Q: What is the target, and where does the antibody sit on it?

A: It is a DUF6922 domain-containing protein from Bacteroidota, possibly just one domain of it. The site is mostly helical, includes a short loop, and is rich in charged side chains.

Q: Here is the target sequence: MNELAISKKAFWDIDFTALDPERSALFIMQKVFNYGPWDDQIALLRYYGAERIKQEIVHATYLRESVISFLCTVLQLQKTDFECYSKKQSHPLPWPY

And here is the starting Fv, with its heavy chain (HC) and light chain (LC): VH: EVQLQESGPSLVKPSQTLSLTCSVTGDSVTSAFWSWIRKFPGNKLEYMGYINLGGGTTYHPSLKSRISITRDTSKNQYYLQLNSVTTEDTATYYCARTTGYYWGQGTSVTVSS VL: DIVLTQSPATLSVTPGDSVSLSCRASQSVYIRLHWYQQKSHESPRLLIKYASTLMSGIPSRFSGSGSGTDFTLSINSVETEDFGMYFCQQISENIDTFGGGTKLEIK

Computed backbone of the complex, before any changes:
């Protein structure tokens, strides 16, 4: 599997032809897991593999709660592994503190 | 099987434009991202830039105003133009598909008067 | 730009030795780092993608490790065909950069 075949459905706000699966992996994962159809999500899992997705997706800036729960189940992660979840659970500290 | 082959002059004079061609077989130039990378004497590699699926380009900041990457879909080729070359541009030039999975053989270019 | 510093610049070994090559990034690249081998008069060959994923057709004596800023390419029991240049590459949304290379040569 040397090619990522996904639809434009999650990418309404950008030029789909400018997406590089190698450079924009985290962005693609965020868009597809948050907004993409199931077939596209399966295509990501096949193309990137579970280990690559685990290492990238934990750095996402935004994931829906249902997406975090799904990824924890299929990738054997904890909710606290996700930066965007941990930030929601903590109170902001005063800066420059 | 995807194959890439660079072609162009091996000698260019300072201040001239270096023009190289990458001929692609086994894939379409509109189906992937296509790059130019060069290796200087002393084995230093520099990622020069790439052209995306829609024909948009991204360039190394140090080359910004003198580099151009274009393509011709009817010939299944893409091109490098590097303006105002100096001896510092002497290198082996490679074309490549997607961050180094497929590379051309490389073409040696010397910039000398 | 993200600077990749490879060390050592040259590594002289006897076939059968095990070696480690270092690549250090000036800022975190997470796991977005590739390792290449380049022999004389050949194009670079991708060995390891994304820090640790071995490419198909590459011997299992090659392995990669690390994340963030510190990365290692390991070769267990160097063979005569392994001598050559080794480069690391970081993949960014801006422009990629390469390390200065490590020359693996016969002692």
């Amino acid at each position: 599997m040397n090619e990522l075949a996904i639809s434009k459905k999650a990418f309404w706000d950008i030029d789909f032809t400018a997406l590089d699966p190698e450079r924009s992996a985290l962005f693609i994962m965020q868009k597809v897991f948050n907004y993409g159809p199931w077939d596209d999500q399966i295509a990501l899992l096949r193309y990137y593999g579970a280990e690559r997705i685990k290492q990238e997706i934990v750095h996402a800036t935004y994931l829906r709660e249902s997406v975090i729960s799904f990824l924890c189940t299929v990738l054997q992660l904890q909710k606290t592994d996700f930066e965007c979840y941990s930030k929601k659970q903590s109170h902001p500290l005063p800066w420059p503190y | 099987e995807v194959q890439l082959q660079e072609s162009g002059p091996s000698l260019v004079k300072p201040s001239q434009t270096l023009s190289l061609t990458c001929s692609v077989t086994g894939d379409s130039v509109t189906s992937a991202f296509w790059s130019w990378i060069r290796k200087f004497p002393g084995n230093k590699l520099e990622y020069m830039g790439y052209i995306n699926l829609g024909g948009g380009t991204t360039y190394h900041p140090s080359l910004k105003s003198r580099i151009s990457i274009t393509r011709d879909t009817s010939k299944n080729q893409y091109y490098l133009q590097l303006n105002s070359v100096t001896t510092e541009d002497t290198a082996t030039y490679y074309c490549a598909r997607t961050t180094g999975y497929y590379w051309g053989q490389g073409t040696s270019v010397t910039v000398s008067s | 730009d993200i600077v990749l510093t490879q060390s050592p610049a040259t590594l002289s070994v006897t076939p059968g030795d095990s070696v480690s090559l270092s690549c250090r990034a000036s800022q975190s690249v997470y796991i977005r780092l590739h390792w290449y081998q380049q022999k004389s008069h050949e194009s670079p060959r991708l060995l390891i993608k994304y820090a640790s994923t071995l490419m198909s057709g590459i011997p299992s004596r090659f392995s990669g490790s690390g994340s963030g800023t510190d990365f290692t390419l390991s070769i267990n029991s160097v063979e005569t065909e392994d001598f050559g240049m080794y480069f690391c590459q970081q993949i960014s949304e801006n422009i990629d950069t390469f390390g200065g290379g490590t020359k693996l040569e016969i002692k």

How should I read what follows?

A: Every structure and binding outcome here is computed, not measured. Numbering runs sequentially along each chain, without an antibody scheme. Each round alters the incumbent, the best design so far, and is compared with it.

Q: Round 1 pairs HC L53T with LC R32N. HC Leu53 rests against target Thr17, their backbones hydrogen bonded, and LC Arg32 forms a salt bridge with target Glu56. What happens?

A: The variant is a far poorer predicted binder, with no reliable placement on the target. Losing the salt bridge or the leucine's packing could be responsible, but their effects cannot be separated.

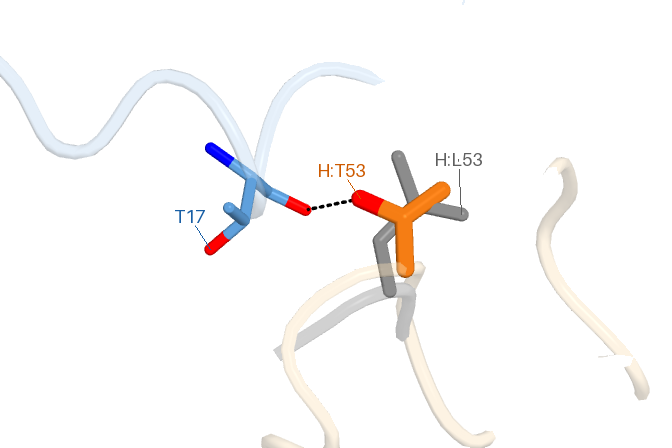
HC L53T beside target Thr17, with the old side chain gray, the new one orange and target residues blue, as in all close-ups. Here and below, any dashes link polar atoms that lie close in one sampled model; the text goes by what most predictions agree on, which may be fewer bonds.

Q: Round 2 makes LC I31N and LC I91E, replacing isoleucines that lie against target Gln55 and Arg23, respectively. How does it fare?

A: It comes out far behind in the prediction, and its binding position is uncertain. Glutamate might seem a natural partner for arginine, but burying polar groups is costly unless they are well aligned, which may be the trouble here.

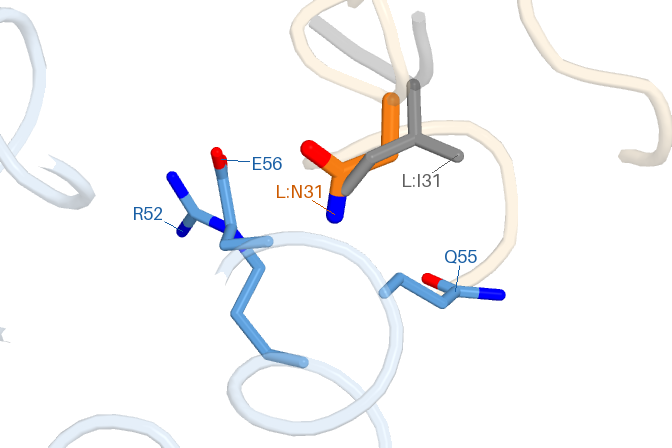
LC I31N, overlaid on the earlier design's pose, with target Arg52, Gln55 and Glu56.

Q: Round 3 tries LC Y30F and LC E93F. The tyrosine leans on target His59, while the glutamate only grazes target Arg23 and Ser24. What follows?

A: The pair is predicted to be harmless but no help, so it is dropped. LC Phe30 contacts target Glu56 and His59, LC Phe93 skims target Arg23, and LC Ile91 shifts from that arginine to target Glu22. The tyrosine's hydroxyl appears dispensable.

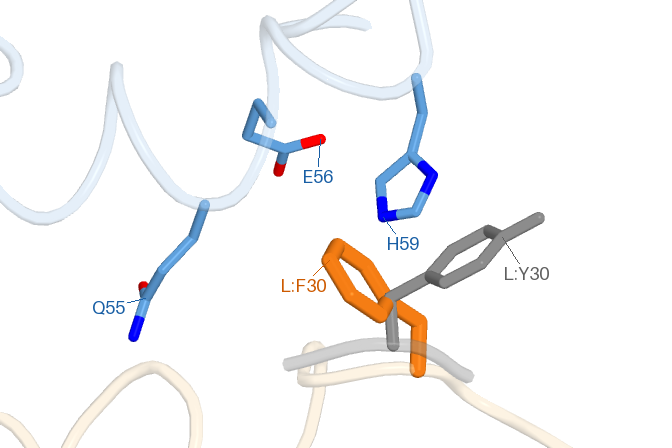
LC Y30F with target Gln55, Glu56 and His59.

Q: What about round 4, HC F33L with HC T58N? The phenylalanine covers target Ala18, Leu19 and Asp20, and the threonine has no lasting contact.

A: These substitutions are expected to reduce affinity sharply, and no dependable complex emerges. Leucine may be a poor stand-in for a flat ring across that stretch, though the other change could contribute.

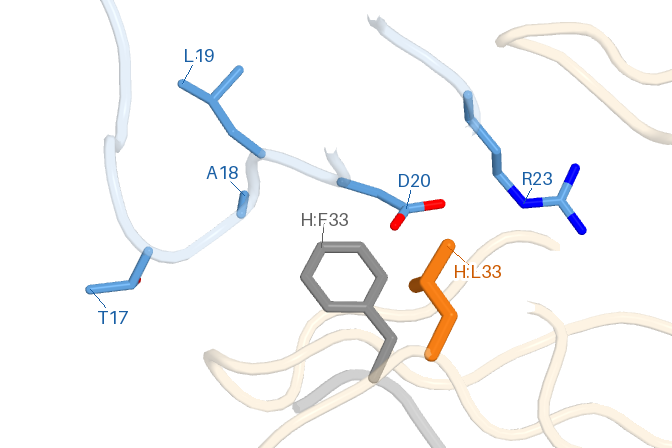
HC F33L with target Thr17 through Asp20 and Arg23.

Q: Round 5 brings HC T99S and LC Y50R. HC Thr99 brushes target Asp20, Glu22 and Arg23. LC Tyr50 hydrogen bonds to target Glu22 and Arg52 and lies against the latter. And the result?

A: Predicted binding is about unchanged, and the starting design remains the incumbent. HC Ser99 has no stable contact. LC Arg50 forms a salt bridge with target Glu22 but sits against the positive target Arg52, so attraction and repulsion may cancel.

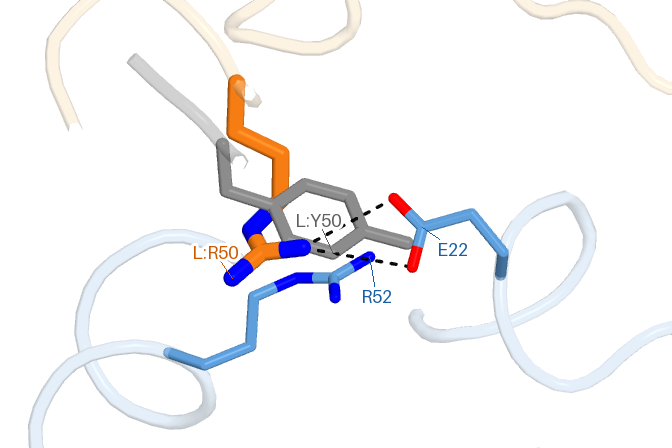
LC Y50R with target Glu22 and Arg52.

Q: Round 6 makes LC Y30R and LC I31S, where the old residues meet target His59 and Gln55, respectively. How does it compare?

A: It is a far better predicted binder and becomes the incumbent. Both new residues keep those partners, and the LC Tyr50 backbone gains a hydrogen bond to target Gln55, although LC Arg32 now lies near the like charge of target Arg52. The small serine may let the light chain settle closer, but neither substitution is tested alone.

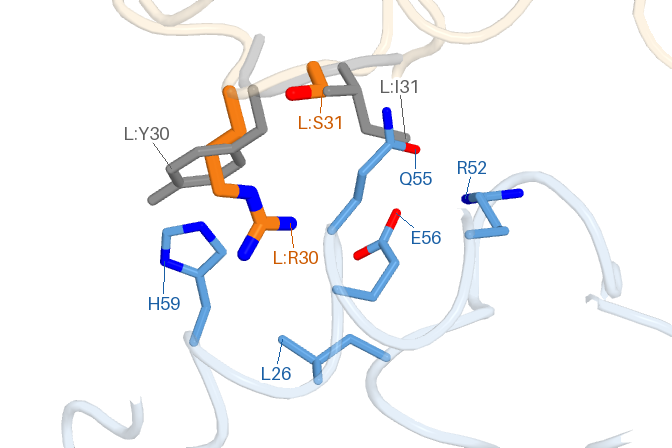
LC Y30R and LC I31S with target Leu26, Arg52, Gln55, Glu56 and His59.

Q: Round 7 combines HC Y102V and LC R30D. The tyrosine scarcely reaches target Met1, and the arginine rests on target His59. What is the effect?

A: The variant comes out level in the prediction and is not kept. LC Asp30 still meets target His59, suggesting that position tolerates either charge. HC Val102 makes no consistent contact, while HC Phe33 loses its packing with target Ala18, as does LC Ile91 with target Arg23.

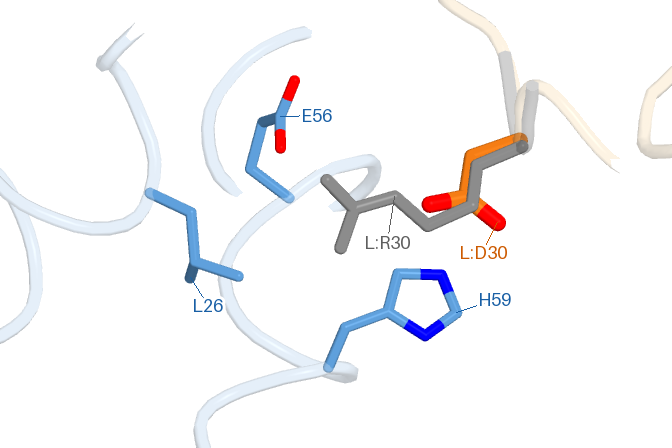
LC R30D with target Leu26, Glu56 and His59.

Q: In round 8, HC R97Q accompanies LC I91V. The arginine just brushes target Met1, and the isoleucine sits against target Arg23. Where does that land?

A: It is predicted to be harmful. HC Gln97 settles against target Met1, and LC Val91 still touches target Arg23, which trades a backbone hydrogen bond from LC Ser92 for one from HC Thr98. That rearrangement may seat the target's arginine less well.

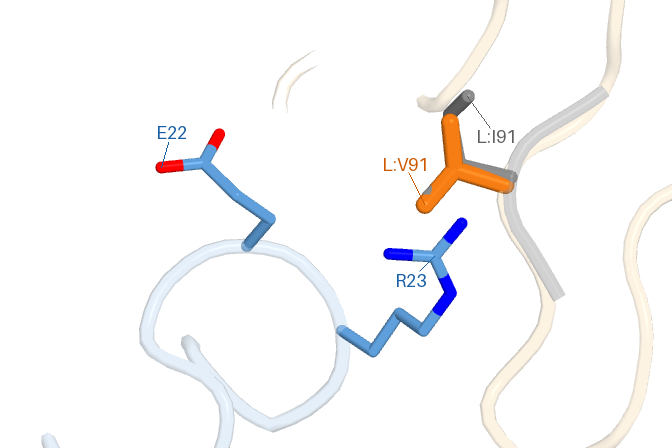
LC I91V with target Glu22 and Arg23.

Q: Round 9 tries HC L53Y and LC R32K. The leucine still holds target Thr17. The arginine pairs with target Glu56, bonds to the backbone of target Arg23 and lies near target Arg52. What happens?

A: Affinity is expected to fall steeply, and the antibody cannot be placed with confidence. Tyrosine may be too bulky, or lysine may fail to reproduce arginine's spread of hydrogen bonds.

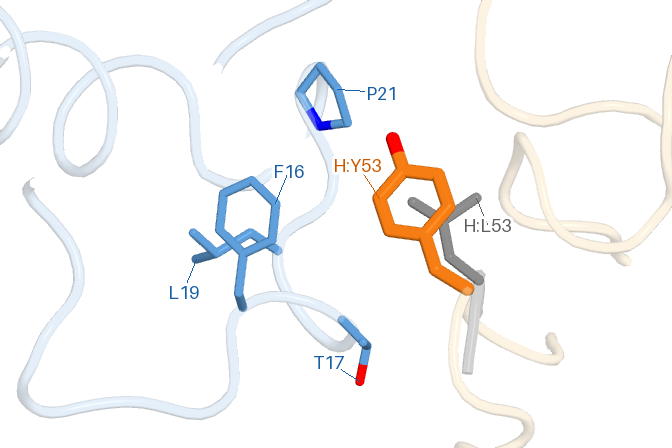
HC L53Y with target Phe16, Thr17, Leu19 and Pro21.

Q: Round 10 makes HC L53S and LC S31T, at residues touching target Thr17 and Gln55, respectively. How does it do?

A: This is a poorer predicted binder. HC Ser53 hydrogen bonds to the backbone of target Thr17. LC Thr31 still meets target Gln55, but the LC Tyr50 backbone loses its bond to that residue, perhaps because threonine's extra methyl gets in the way.

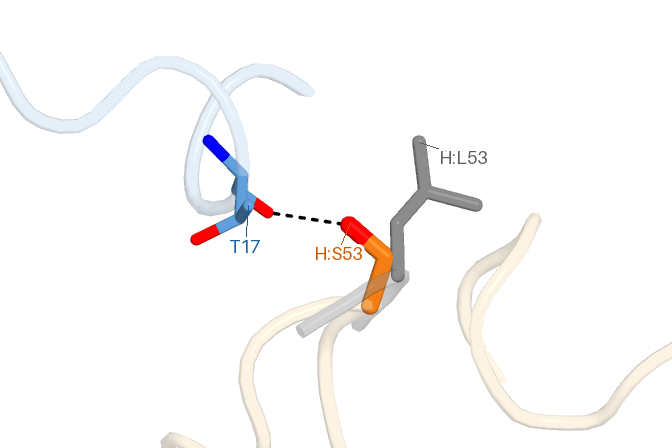
HC L53S beside target Thr17.

Q: Round 11 pairs LC S31D with LC D96E. The serine contacts target Gln55, and the aspartate forms a salt bridge with target Arg23. What comes of it?

A: The pair is predicted to be very harmful, leaving no trustworthy binding geometry. A longer acid may misalign the salt bridge, or LC Asp31 may be repelled by target Glu56.

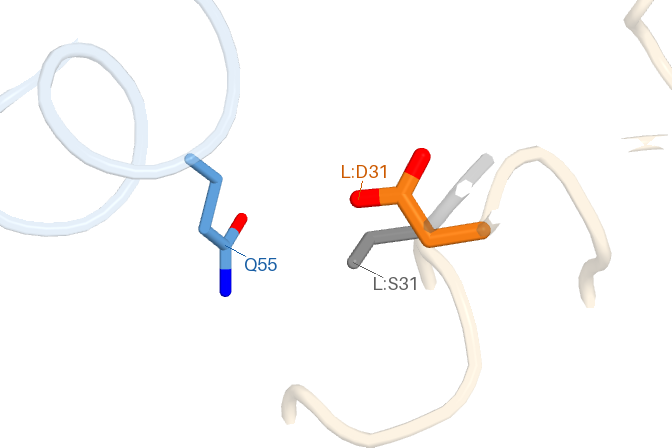
LC S31D beside target Gln55.

Q: Round 12 introduces HC S31K and HC Y101W. This serine has no regular partner, while the tyrosine lies against target Glu22 and hydrogen bonds to it. Any difference?

A: Expected affinity hardly moves, so the incumbent stays. HC Lys31 grazes target Glu3, HC Trp101 keeps the packing without the hydrogen bond, and HC Thr99 gains contact with target Arg23. Packing may make up for the missing bond.

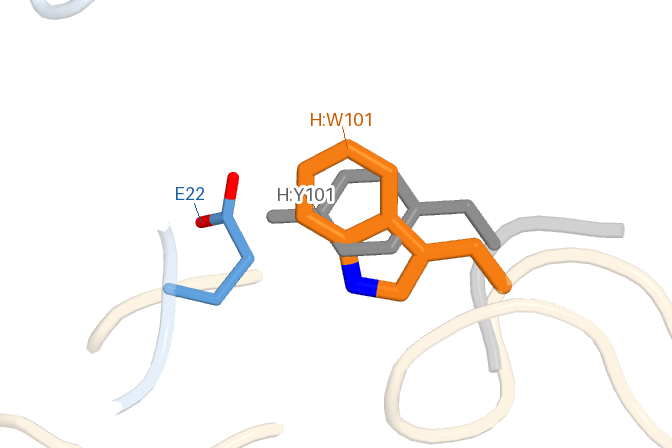
HC Y101W beside target Glu22.

Q: Round 13 applies HC L53T and LC R32N to the current incumbent. The leucine engages target Thr17, and the arginine links target Glu56 and the Arg23 backbone, close to target Arg52. What is predicted?

A: The variant comes out ahead in the prediction and is the new incumbent. HC Thr53 hydrogen bonds to the backbone of target Thr17. LC Asn32 bonds to target Arg52, which loses its bond with LC Tyr50, and HC Asn52 leaves target Ala18.

Replacing repulsion with a hydrogen bond plausibly helps. Yet this same pair falls far behind in round 1, so its value depends on LC positions 30 and 31. LC Arg30 now forms a salt bridge with target Glu56, perhaps covering a role that tyrosine could not.

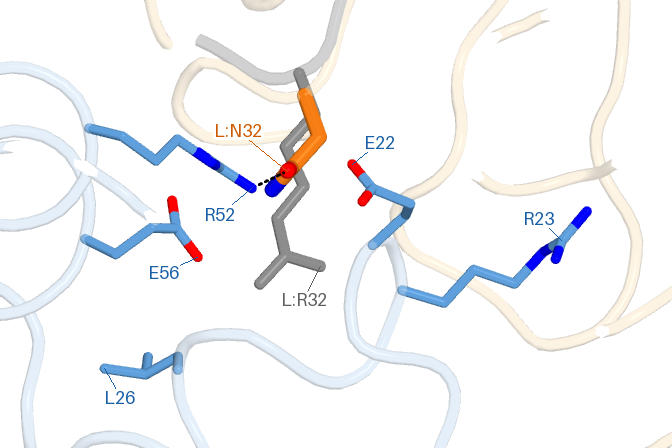
LC R32N with target Glu22, Arg23, Leu26, Arg52 and Glu56.

Q: Round 14 tries HC G54R and LC N32I. The glycine lightly touches target Thr17, and the asparagine bonds to target Arg52. How does it fare?

A: A much poorer predicted binder results, with no convincing placement. Isoleucine's side chain cannot hydrogen bond among these charges, and arginine may crowd or strain a loop suited to glycine.

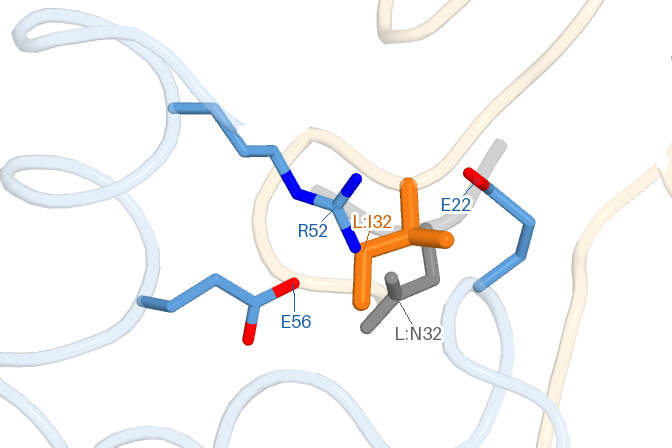
LC N32I with target Glu22, Arg52 and Glu56.

Q: Round 15 restores two starting residues through LC R30Y and LC N32R. The arginine contacts target Leu26, His59 and Glu56, and the asparagine holds target Arg52. What follows?

A: The change is predicted to be neutral and is not adopted. LC Tyr30 rests on target His59, and LC Arg32 resumes the salt bridge with target Glu56, so apparently either position can supply it. This variant differs from the start only by LC I31S and HC L53T, hinting that the serine matters in round 6.

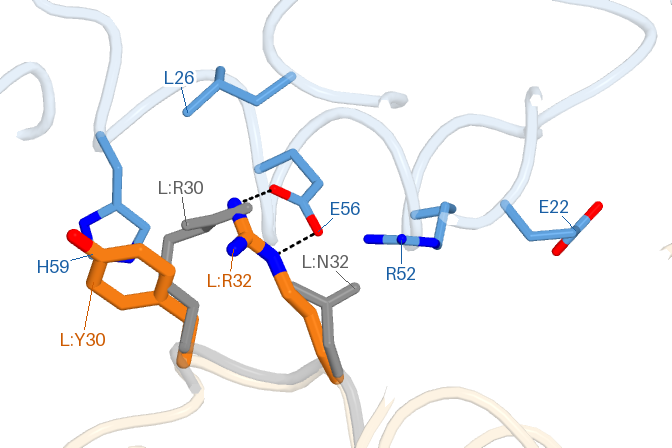
LC R30Y and LC N32R with target Glu22, Leu26, Arg52, Glu56 and His59.

Q: Round 16 makes HC F33H and LC D96W. The phenylalanine spans target Ala18 to Asp20, and the aspartate pairs with target Arg23. And the outcome?

A: It is expected to reduce affinity greatly, and the modelled complex is unreliable. Tryptophan removes the charge and adds bulk, while histidine offers a smaller, more polar ring. Either could explain the loss.

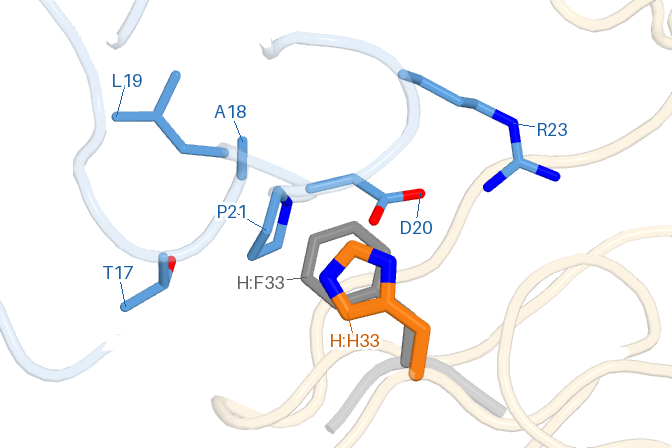
HC F33H, overlaid on the earlier design's pose, with target Thr17 through Pro21 and Arg23.

Q: Which design leads overall?

A: The one from round 13, carrying HC L53T with LC Y30R, I31S and R32N. It is a far better predicted binder than the start, and its interface is modelled with moderate confidence.

Its sequence is: VH: EVQLQESGPSLVKPSQTLSLTCSVTGDSVTSAFWSWIRKFPGNKLEYMGYINTGGGTTYHPSLKSRISITRDTSKNQYYLQLNSVTTEDTATYYCARTTGYYWGQGTSVTVSS VL: DIVLTQSPATLSVTPGDSVSLSCRASQSVRSNLHWYQQKSHESPRLLIKYASTLMSGIPSRFSGSGSGTDFTLSINSVETEDFGMYFCQQISENIDTFGGGTKLEIK

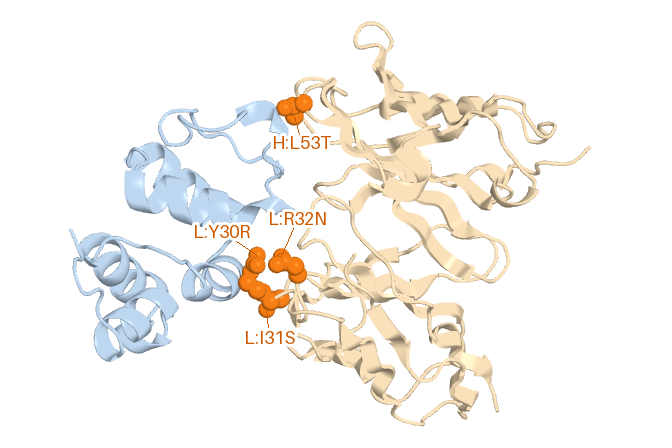
The whole final complex, with the target pale blue, the binder pale orange and side chains that differ from the start as orange spheres.

Q: So what does this target want from a binder?

A: The predictions favor phenylalanine at HC 33 across target Ala18 to Asp20, and a short acid, LC Asp96, at target Arg23, supported by HC Tyr47 and Tyr50. Target Glu22 takes packing from LC Ile91, an aromatic at HC 101 and a hydrogen bond donor at LC 50.

They also favor a small serine at LC 31 by target Gln55, and an arginine at LC 30 or 32 for target Glu56. With LC Arg30 and Ser31 in place, neutral LC Asn32 suits target Arg52, together with HC Thr53 at target Thr17.

Since every substitution comes paired, the warnings are tentative. Avoid larger or acidic residues at LC 31, a hydrophobic one at LC 32, added bulk at HC 53 or 54, and replacing HC Phe33, LC Ile91 or LC Asp96.